# Side-chain swaps in a minibinder against an SH3 domain-containing protein

The target was an SH3 domain-containing protein from Sordariales.

Target sequence: MKLAPTITFAALLAPGSSAAVSDTRQADKVCSVSGTSSYVNCRAGPGRDYATVRGVQPAQQFSVQCMRDGEAIDGEKAWGYIPAWHCWLAMRWTDLGCKRALETCST

Starting minibinder sequence: QNLEALLEKVKNNSPAEVVGEIYQLIKNADIEKMSREDLEMMLRVLEEFRDKLKKDIKEAGNSDGKESLRVVEKKIAELKRALQ

This is the structural model for those sequences.
């Protein structure tokens, strides 16, 4: 039986198989809000121009999947993505350990 | 929009848990098309949220709670003018 270099068409459907923000190679990091006594907005994107999805209270814990640079808040450009709520939180307001070994989000 | 359900949610939850829904209410409501009854209920929702938010805001260092407070107070004033 010759030939049938059968390249499965499913292998060409890359749009859904690209590395998504939700498919990290490392475990999400548990972080908390720090440096404020009031809640911090978690937003639809990495900046204050993005709509608020919900707030996060001081001492509330949440899982951060990755970080990306966005609007600088008090000189801190990093924003953490929280997959449970599909929103971005300025890492200016996370505990200091939150950024350590945290991956940059895939595009 | 089920404003009665939202009022109960505001009463029973922290400002952080409901602030997203409050922003959606403010963004989506068309005051000129709302009945007086709905305007009064929306005002009750926003006043309850404002009052809880004021108690929750204790501090220096970030502006997100204060930002939300300003947004809500502006809409409360707008609703009060519409109800006069």
């Amino acid at each position: 039986m010759k030939l049938a270099p059968t390249i499965t068409f499913a292998a060409l459907l890359a749009p859904g198989s690209s590395a998504a923000v939700s498919d990290t190679r490392q475990a999400d990091k548990v972080c908390s809000v720090s440096g404020t006594s009031s809640y911090v907005n978690c937003r639809a994107g990495p900046g204050r121009d993005y709509a608020t999805v919900r707030g996060v209270q001081p001492a509330q814990q949440f899982s951060v999947q990755c970080m990306r640079d966005g609007e600088a808040i008090d000189g801190e450009k990093a924003w953490g993505y929280i997959p449970a709520w599909h929103c971005w939180l300025a890492m200016r307001w996370t505990d200091l350990g939150c950024k350590r070994a945290l991956e940059t989000c895939s595009t | 929009q089920n404003l009665e359900a939202l009022l109960e949610k505001v009463k029973n939850n922290s400002p952080a848990e409901v602030v997203g829904e409050i922003y959606q209410l403010i963004k989506n409501a068309d005051i000129e098309k709302m009945s007086r009854e709905d305007l009064e209920m929306m005002l009750r929702v926003l006043e309850e949220f404002r009052d809880k938010l004021k108690k929750d805001i204790k501090e220096a260092g970030n502006s997100d709670g204060k930002e939300s407070l300003r947004v809500v107070e502006k809409k409360i004033a707008e609703l009060k003018r519409a109800l006069q």

All structures, and every judgement that a swap strengthened, weakened or preserved binding, were computed rather than measured.

## Around target Y39

After the first step, E21D+G65Q, the binder was predicted to bind more tightly. Its position 21, on helix 2, had no stable contact with either side chain. On helix 4, G65 had only grazed target S38 and Y39, whereas glutamine packed against both and hydrogen-bonded to S38. Binder N62 also gained a hydrogen bond to the target Y39 backbone, while the binder E59 backbone lost its bond to target S37. Although glutamine offered the more obvious explanation, neither swap was tested alone. Both entered the template, the best design so far, on which each new step was built.

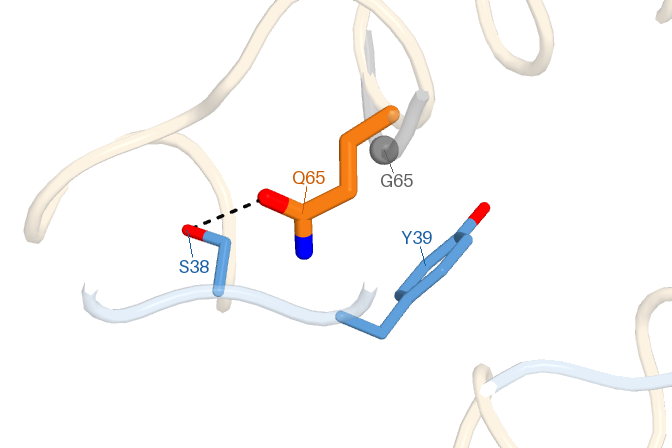
G65Q beside target S38 and Y39, with the old residue in gray, the new in orange and the target's residues in blue. These views use one predicted model apiece and draw its polar contacts as dashes; the text counts only contacts that most of the models share.

Applying A60V+N62I to the binder loop preceding helix 4 made predicted binding go down. A60 had brushed target S37 and S38, and valine brushed only S37. Isoleucine, which has no polar side-chain group, gave up the hydrogen bonds from N62 to target T36 and the Y39 backbone. That loss was a plausible cause, though the swaps were not separated. Neither was kept.

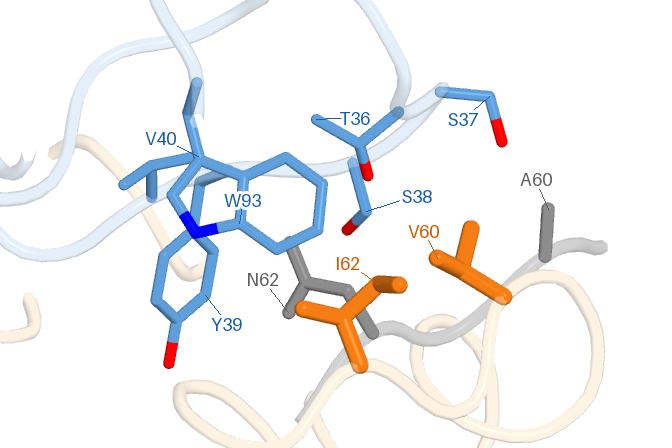
A60V+N62I with target T36, S37, S38, Y39, V40 and W93.

Compared with the template, S68D on helix 4 was predicted to enhance affinity greatly. Serine had hydrogen-bonded to target Y39; aspartate retained that bond and also reached target N41, probably because a carboxylate can accept hydrogen bonds from several directions. Binder V19 shifted its packing from target Y39 to T52, and binder Q65 stopped packing against target S38. The swap joined the template.

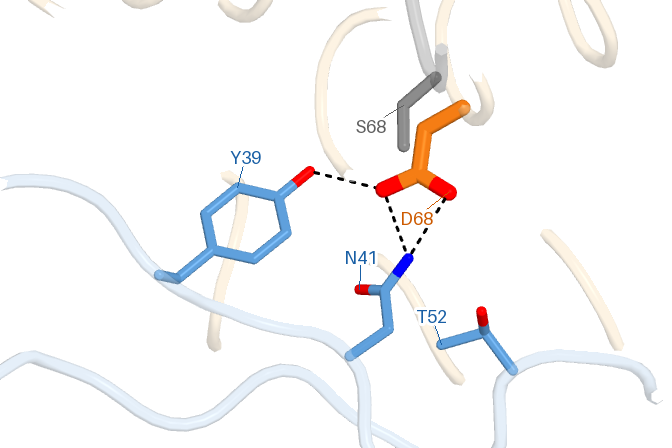
S68D with target Y39, N41 and T52.

After L53S on helix 3, the binder was expected to bind more loosely. Leucine had rested against target Y39, which the short, polar serine scarcely reached, suggesting that the aromatic ring benefited from a nonpolar neighbour. Binder Q65 also exchanged a hydrogen bond to the target Y39 backbone for one to S38. Leucine was retained.

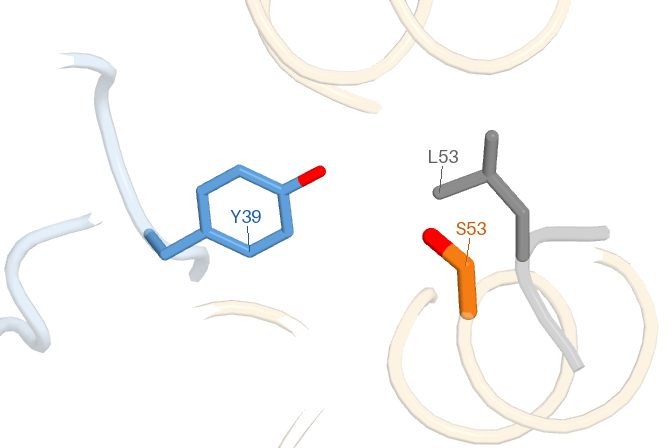
L53S beside target Y39.

When E40R was applied to helix 3, predicted binding stayed about flat. Neither side chain engaged the target consistently, which probably explained why a charge reversal mattered so little. A hydrogen bond appeared between binder S14 and target Q57, but the swap was not carried forward.

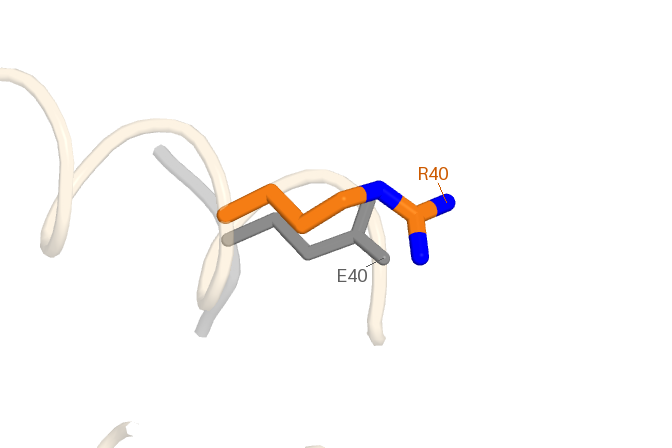
E40R, with no target residue near enough to be drawn.

Relative to the template, D64T on helix 4 was predicted to reduce affinity sharply. Aspartate had packed against target V40 and N41, hydrogen-bonded to the N41 backbone and formed a salt bridge with R43. The uncharged threonine kept only the N41 packing, so the carboxylate appeared central to this site. Binder Q65 also lost its bond to the target Y39 backbone, while binder S14 gained one to target Q57. Aspartate stayed.

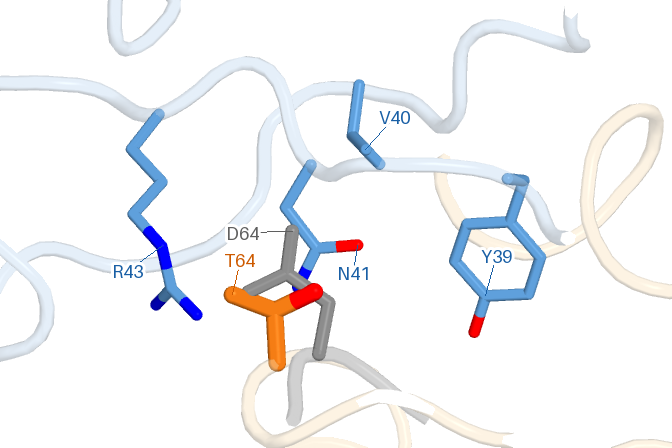
D64T with target Y39, V40, N41 and R43.

After K33E, the binder was expected to bind much as before. This loop position made no lasting contact as either lysine or glutamate, consistent with its apparent indifference to charge. The template was unchanged.

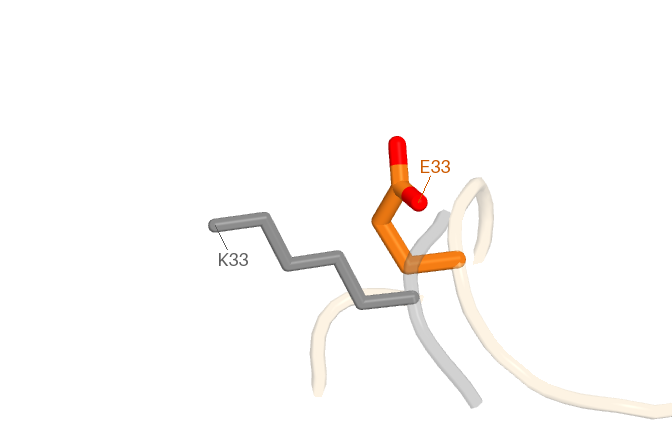
K33E, with no target residue close enough to appear.

## The target surface from A51 to Q57 and its neighbours

With G20W applied to helix 2, predicted binding fell steeply. Glycine had lain in faint contact with target T52, V53 and R54, and the tryptophan variant could not be placed reliably on the target. The helix probably passed too close to this strand to admit a bulky ring. Glycine was kept.

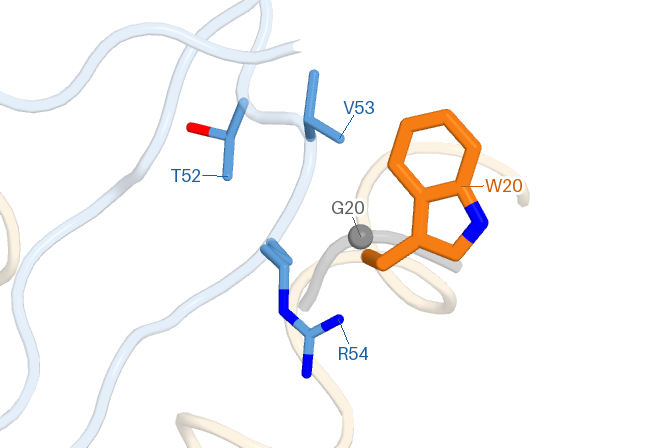
G20W with target T52, V53 and R54.

Against the template, D68T on helix 4 was predicted to lower affinity severely, and it was discarded. The hydrogen bonds to target Y39 and N41 gave way to glancing contact. Since serine had bonded to Y39 from this position, threonine may have suffered both from lacking a carboxylate and from a branched shape that oriented its hydroxyl poorly.

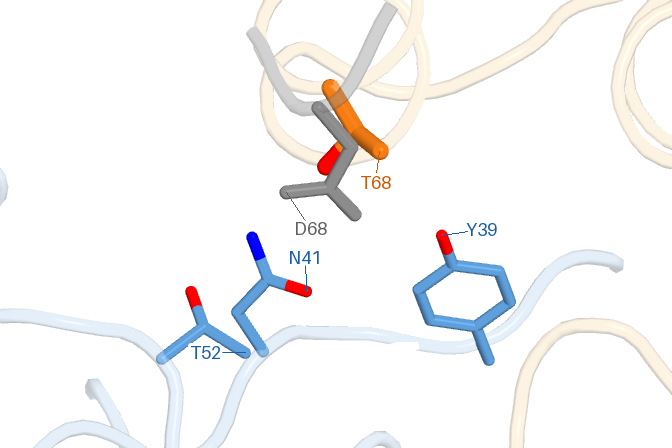
D68T with target Y39, N41 and T52.

After A16V on helix 2, the binder was predicted to bind more tightly. Alanine had packed against target Y39 and Q57 and shared a backbone hydrogen bond with G55. Valine lacked that bond but packed across Y39, G55, V56 and Q57, so its larger nonpolar surface apparently more than compensated. V16 entered the template.

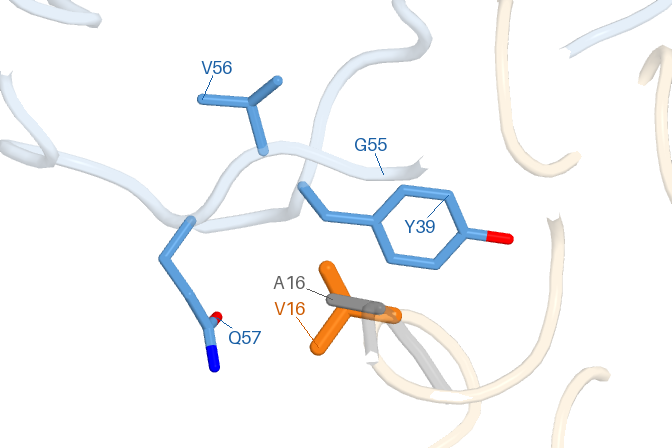
A16V with target Y39, G55, V56 and Q57.

Introducing Y23T farther along helix 2 sent predicted binding far down. Threonine packed against target A51 and T52, as tyrosine had, although binder Q65 lost its hydrogen bond to the target Y39 backbone. These contacts did not readily explain so large a decline. The swap was set aside.

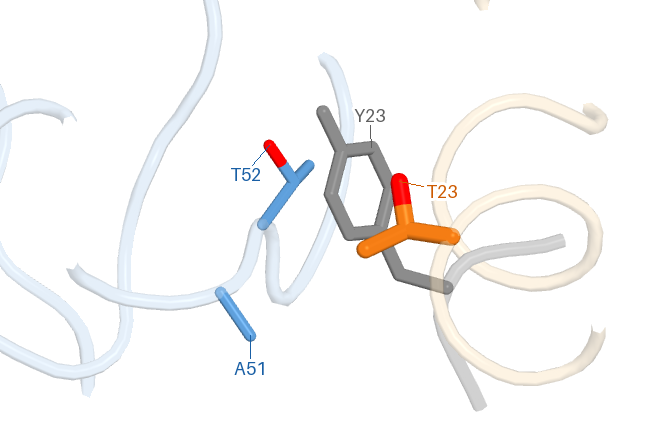
Y23T beside target A51 and T52.

A60L, in the loop before helix 4, was computed to reduce affinity relative to the template. In that template, the A60 backbone hydrogen-bonded to target S38, whereas leucine held no stable contact. Binder Q65 also moved its hydrogen bond from the target Y39 backbone to S38. Added bulk may have displaced the loop, a reading compatible with the earlier step containing A60V. Alanine remained.

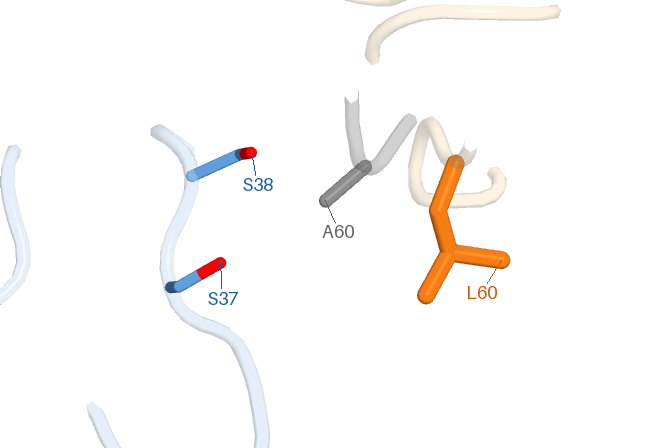
A60L beside target S37 and S38.

After Y23S, the binder was expected to hold the target more tightly. Serine gave up packing against target A51, retained it against T52 and added a hydrogen bond to the T52 backbone. A small, unbranched side chain could perhaps approach that backbone in a way that tyrosine and threonine could not.

The effects extended beyond this site. The salt bridge to target R43 passed from binder D64 to D68, and D64 ceased packing against target N41. Binder V19 regained its packing against target Y39, while binder Q65 bonded to target S38 in place of the Y39 backbone. The gain may therefore have been partly indirect. S23 was carried forward.

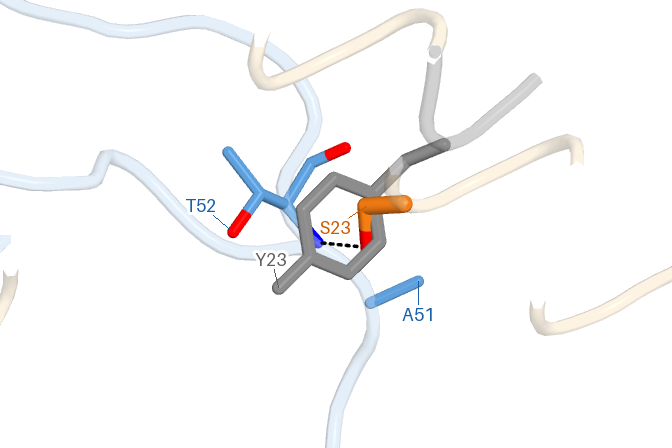
Y23S beside target A51 and T52.

When S23D was applied to this new template, predicted binding dropped. Aspartate preserved both the packing against target T52 and the bond to its backbone, so local contacts did not account for the result. The target R43 salt bridge returned from binder D68 to D64, which again packed against target N41. That rearrangement, or the cost of partly burying a charge, may have been responsible. Serine stayed.

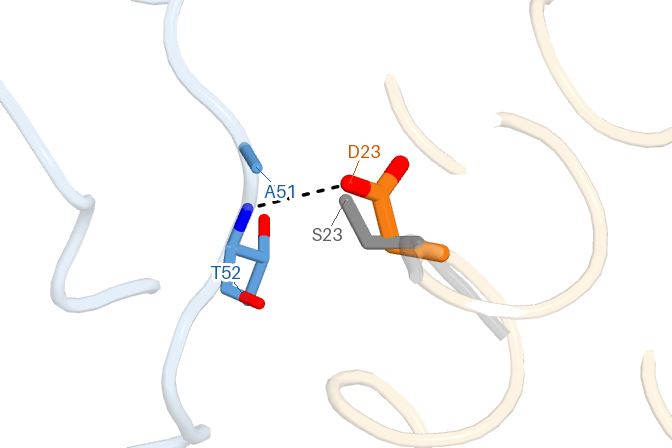
S23D beside target A51 and T52.

## The target face opposite helix 4

Compared with the template, D64Q was predicted to weaken affinity greatly. Aspartate had been packing against target V40 and W93 and hydrogen-bonding to W93 and the N41 backbone. Glutamine merely skimmed these residues, along with target R43 and A90, and was rejected. Together with D64T, this suggested that the site favored a short carboxylate even when it formed no salt bridge.

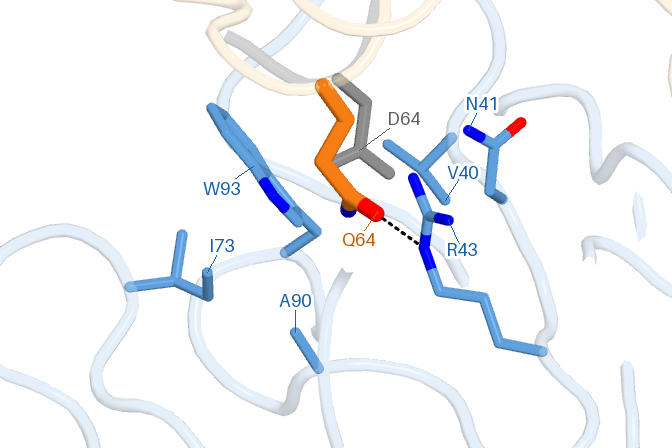
D64Q with target V40, N41, R43, I73, A90 and W93.

After D68K, the binder was expected to bind far more loosely. Aspartate had hydrogen-bonded to target Y39 and N41 and paired with R43, whereas the lysine variant had no dependable binding geometry. A long, positive side chain beside R43 presumably turned attraction into repulsion. D68 was retained.

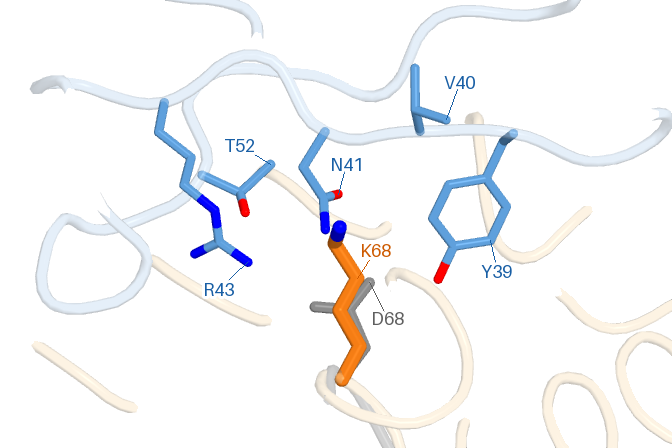
D68K, laid onto the template's pose, with target Y39, V40, N41, R43 and T52.

Applying V16A+Q65G, which restored the starting residues at both positions, lowered predicted binding by a wide margin. Alanine recovered its backbone bond with target G55 but lost packing against V56. Glycine lost the bond to target S38 and hardly met Y39. Elsewhere, binder S23 let go of target T52, and binder N62 stopped packing against target W93.

New contacts from binder S14, V19 and D56 to target Q57, R54 and S38, respectively, evidently did not compensate. The decline exceeded the earlier gain from A16V, hinting at a contribution from Q65 without isolating it. The template kept V16 and Q65.

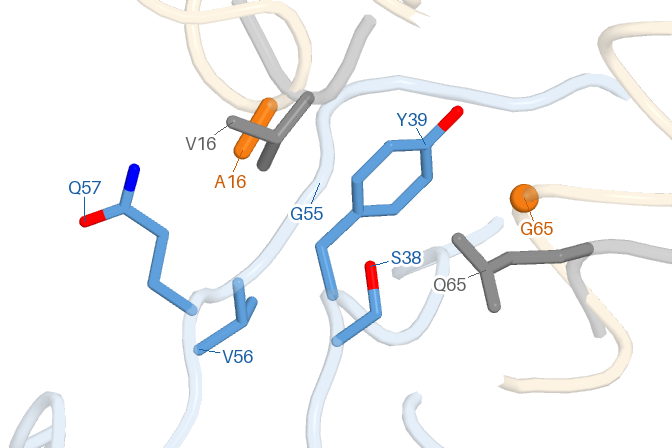
V16A+Q65G with target S38, Y39, G55, V56 and Q57.

Set against the template, Q65W was predicted to cut affinity drastically. Glutamine had hydrogen-bonded to target S38 while lying against Y39, but no trustworthy complex emerged with tryptophan. Its rigid ring was probably too large for a space that accommodated a flexible amide, and the swap was dropped.

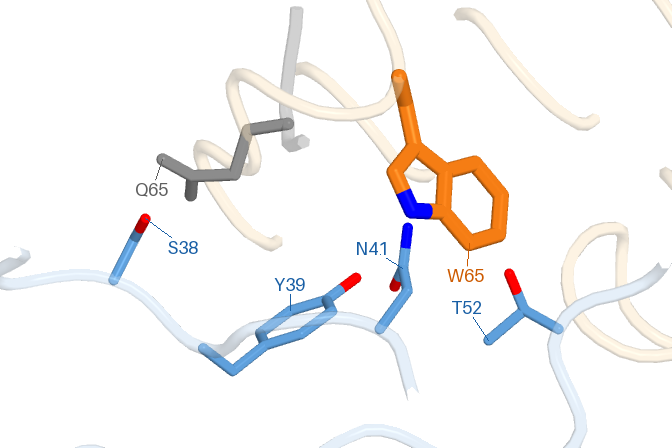
Q65W with target S38, Y39, N41 and T52.

## The interface as a whole

The best design carried A16V+E21D+Y23S+G65Q+S68D. It was predicted to bind far better than the starting minibinder, and its interface was modelled with confidence.

Final minibinder sequence: QNLEALLEKVKNNSPVEVVGDISQLIKNADIEKMSREDLEMMLRVLEEFRDKLKKDIKEAGNSDQKEDLRVVEKKIAELKRALQ

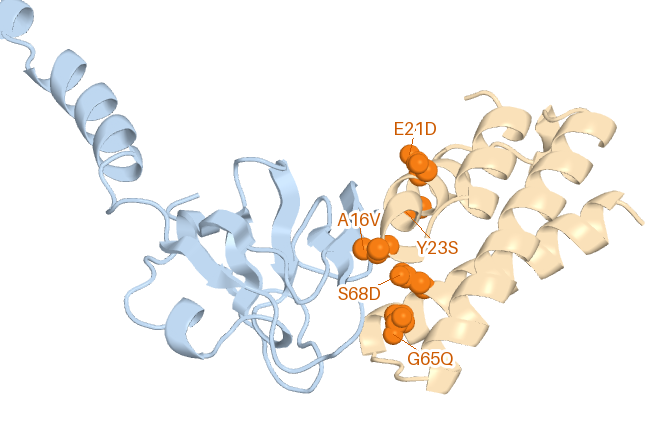
The final complex, with the target in pale blue, the binder in pale orange and the side chains that differ from the start as orange spheres.

The predictions favored a binder that surrounded target Y39 with both nonpolar and polar partners. Binder V16, V19 and L53 supplied aliphatic packing, while glutamine at 65 lay against Y39 and bonded to target S38. On helix 4, the clearest preference was for aspartate at both 64 and 68, the former engaging target V40, N41 and W93, and the latter Y39, N41 and R43. Binder S63 and E67 also contacted target D74 and R48, respectively, but were never varied.

Near target T52, the predictions favored small binder residues, with glycine at 20 and a hydrogen-bonding serine at 23. In the loop facing target T36 to Y39, they favored alanine at 60 and, less certainly, asparagine at 62. They disfavored tryptophan at 20 or 65, added bulk at 60, serine at 53, threonine or aspartate at 23, and every tested replacement of the aspartates at 64 and 68. Charge reversals at binder positions 33 and 40, outside the interface, made little predicted difference.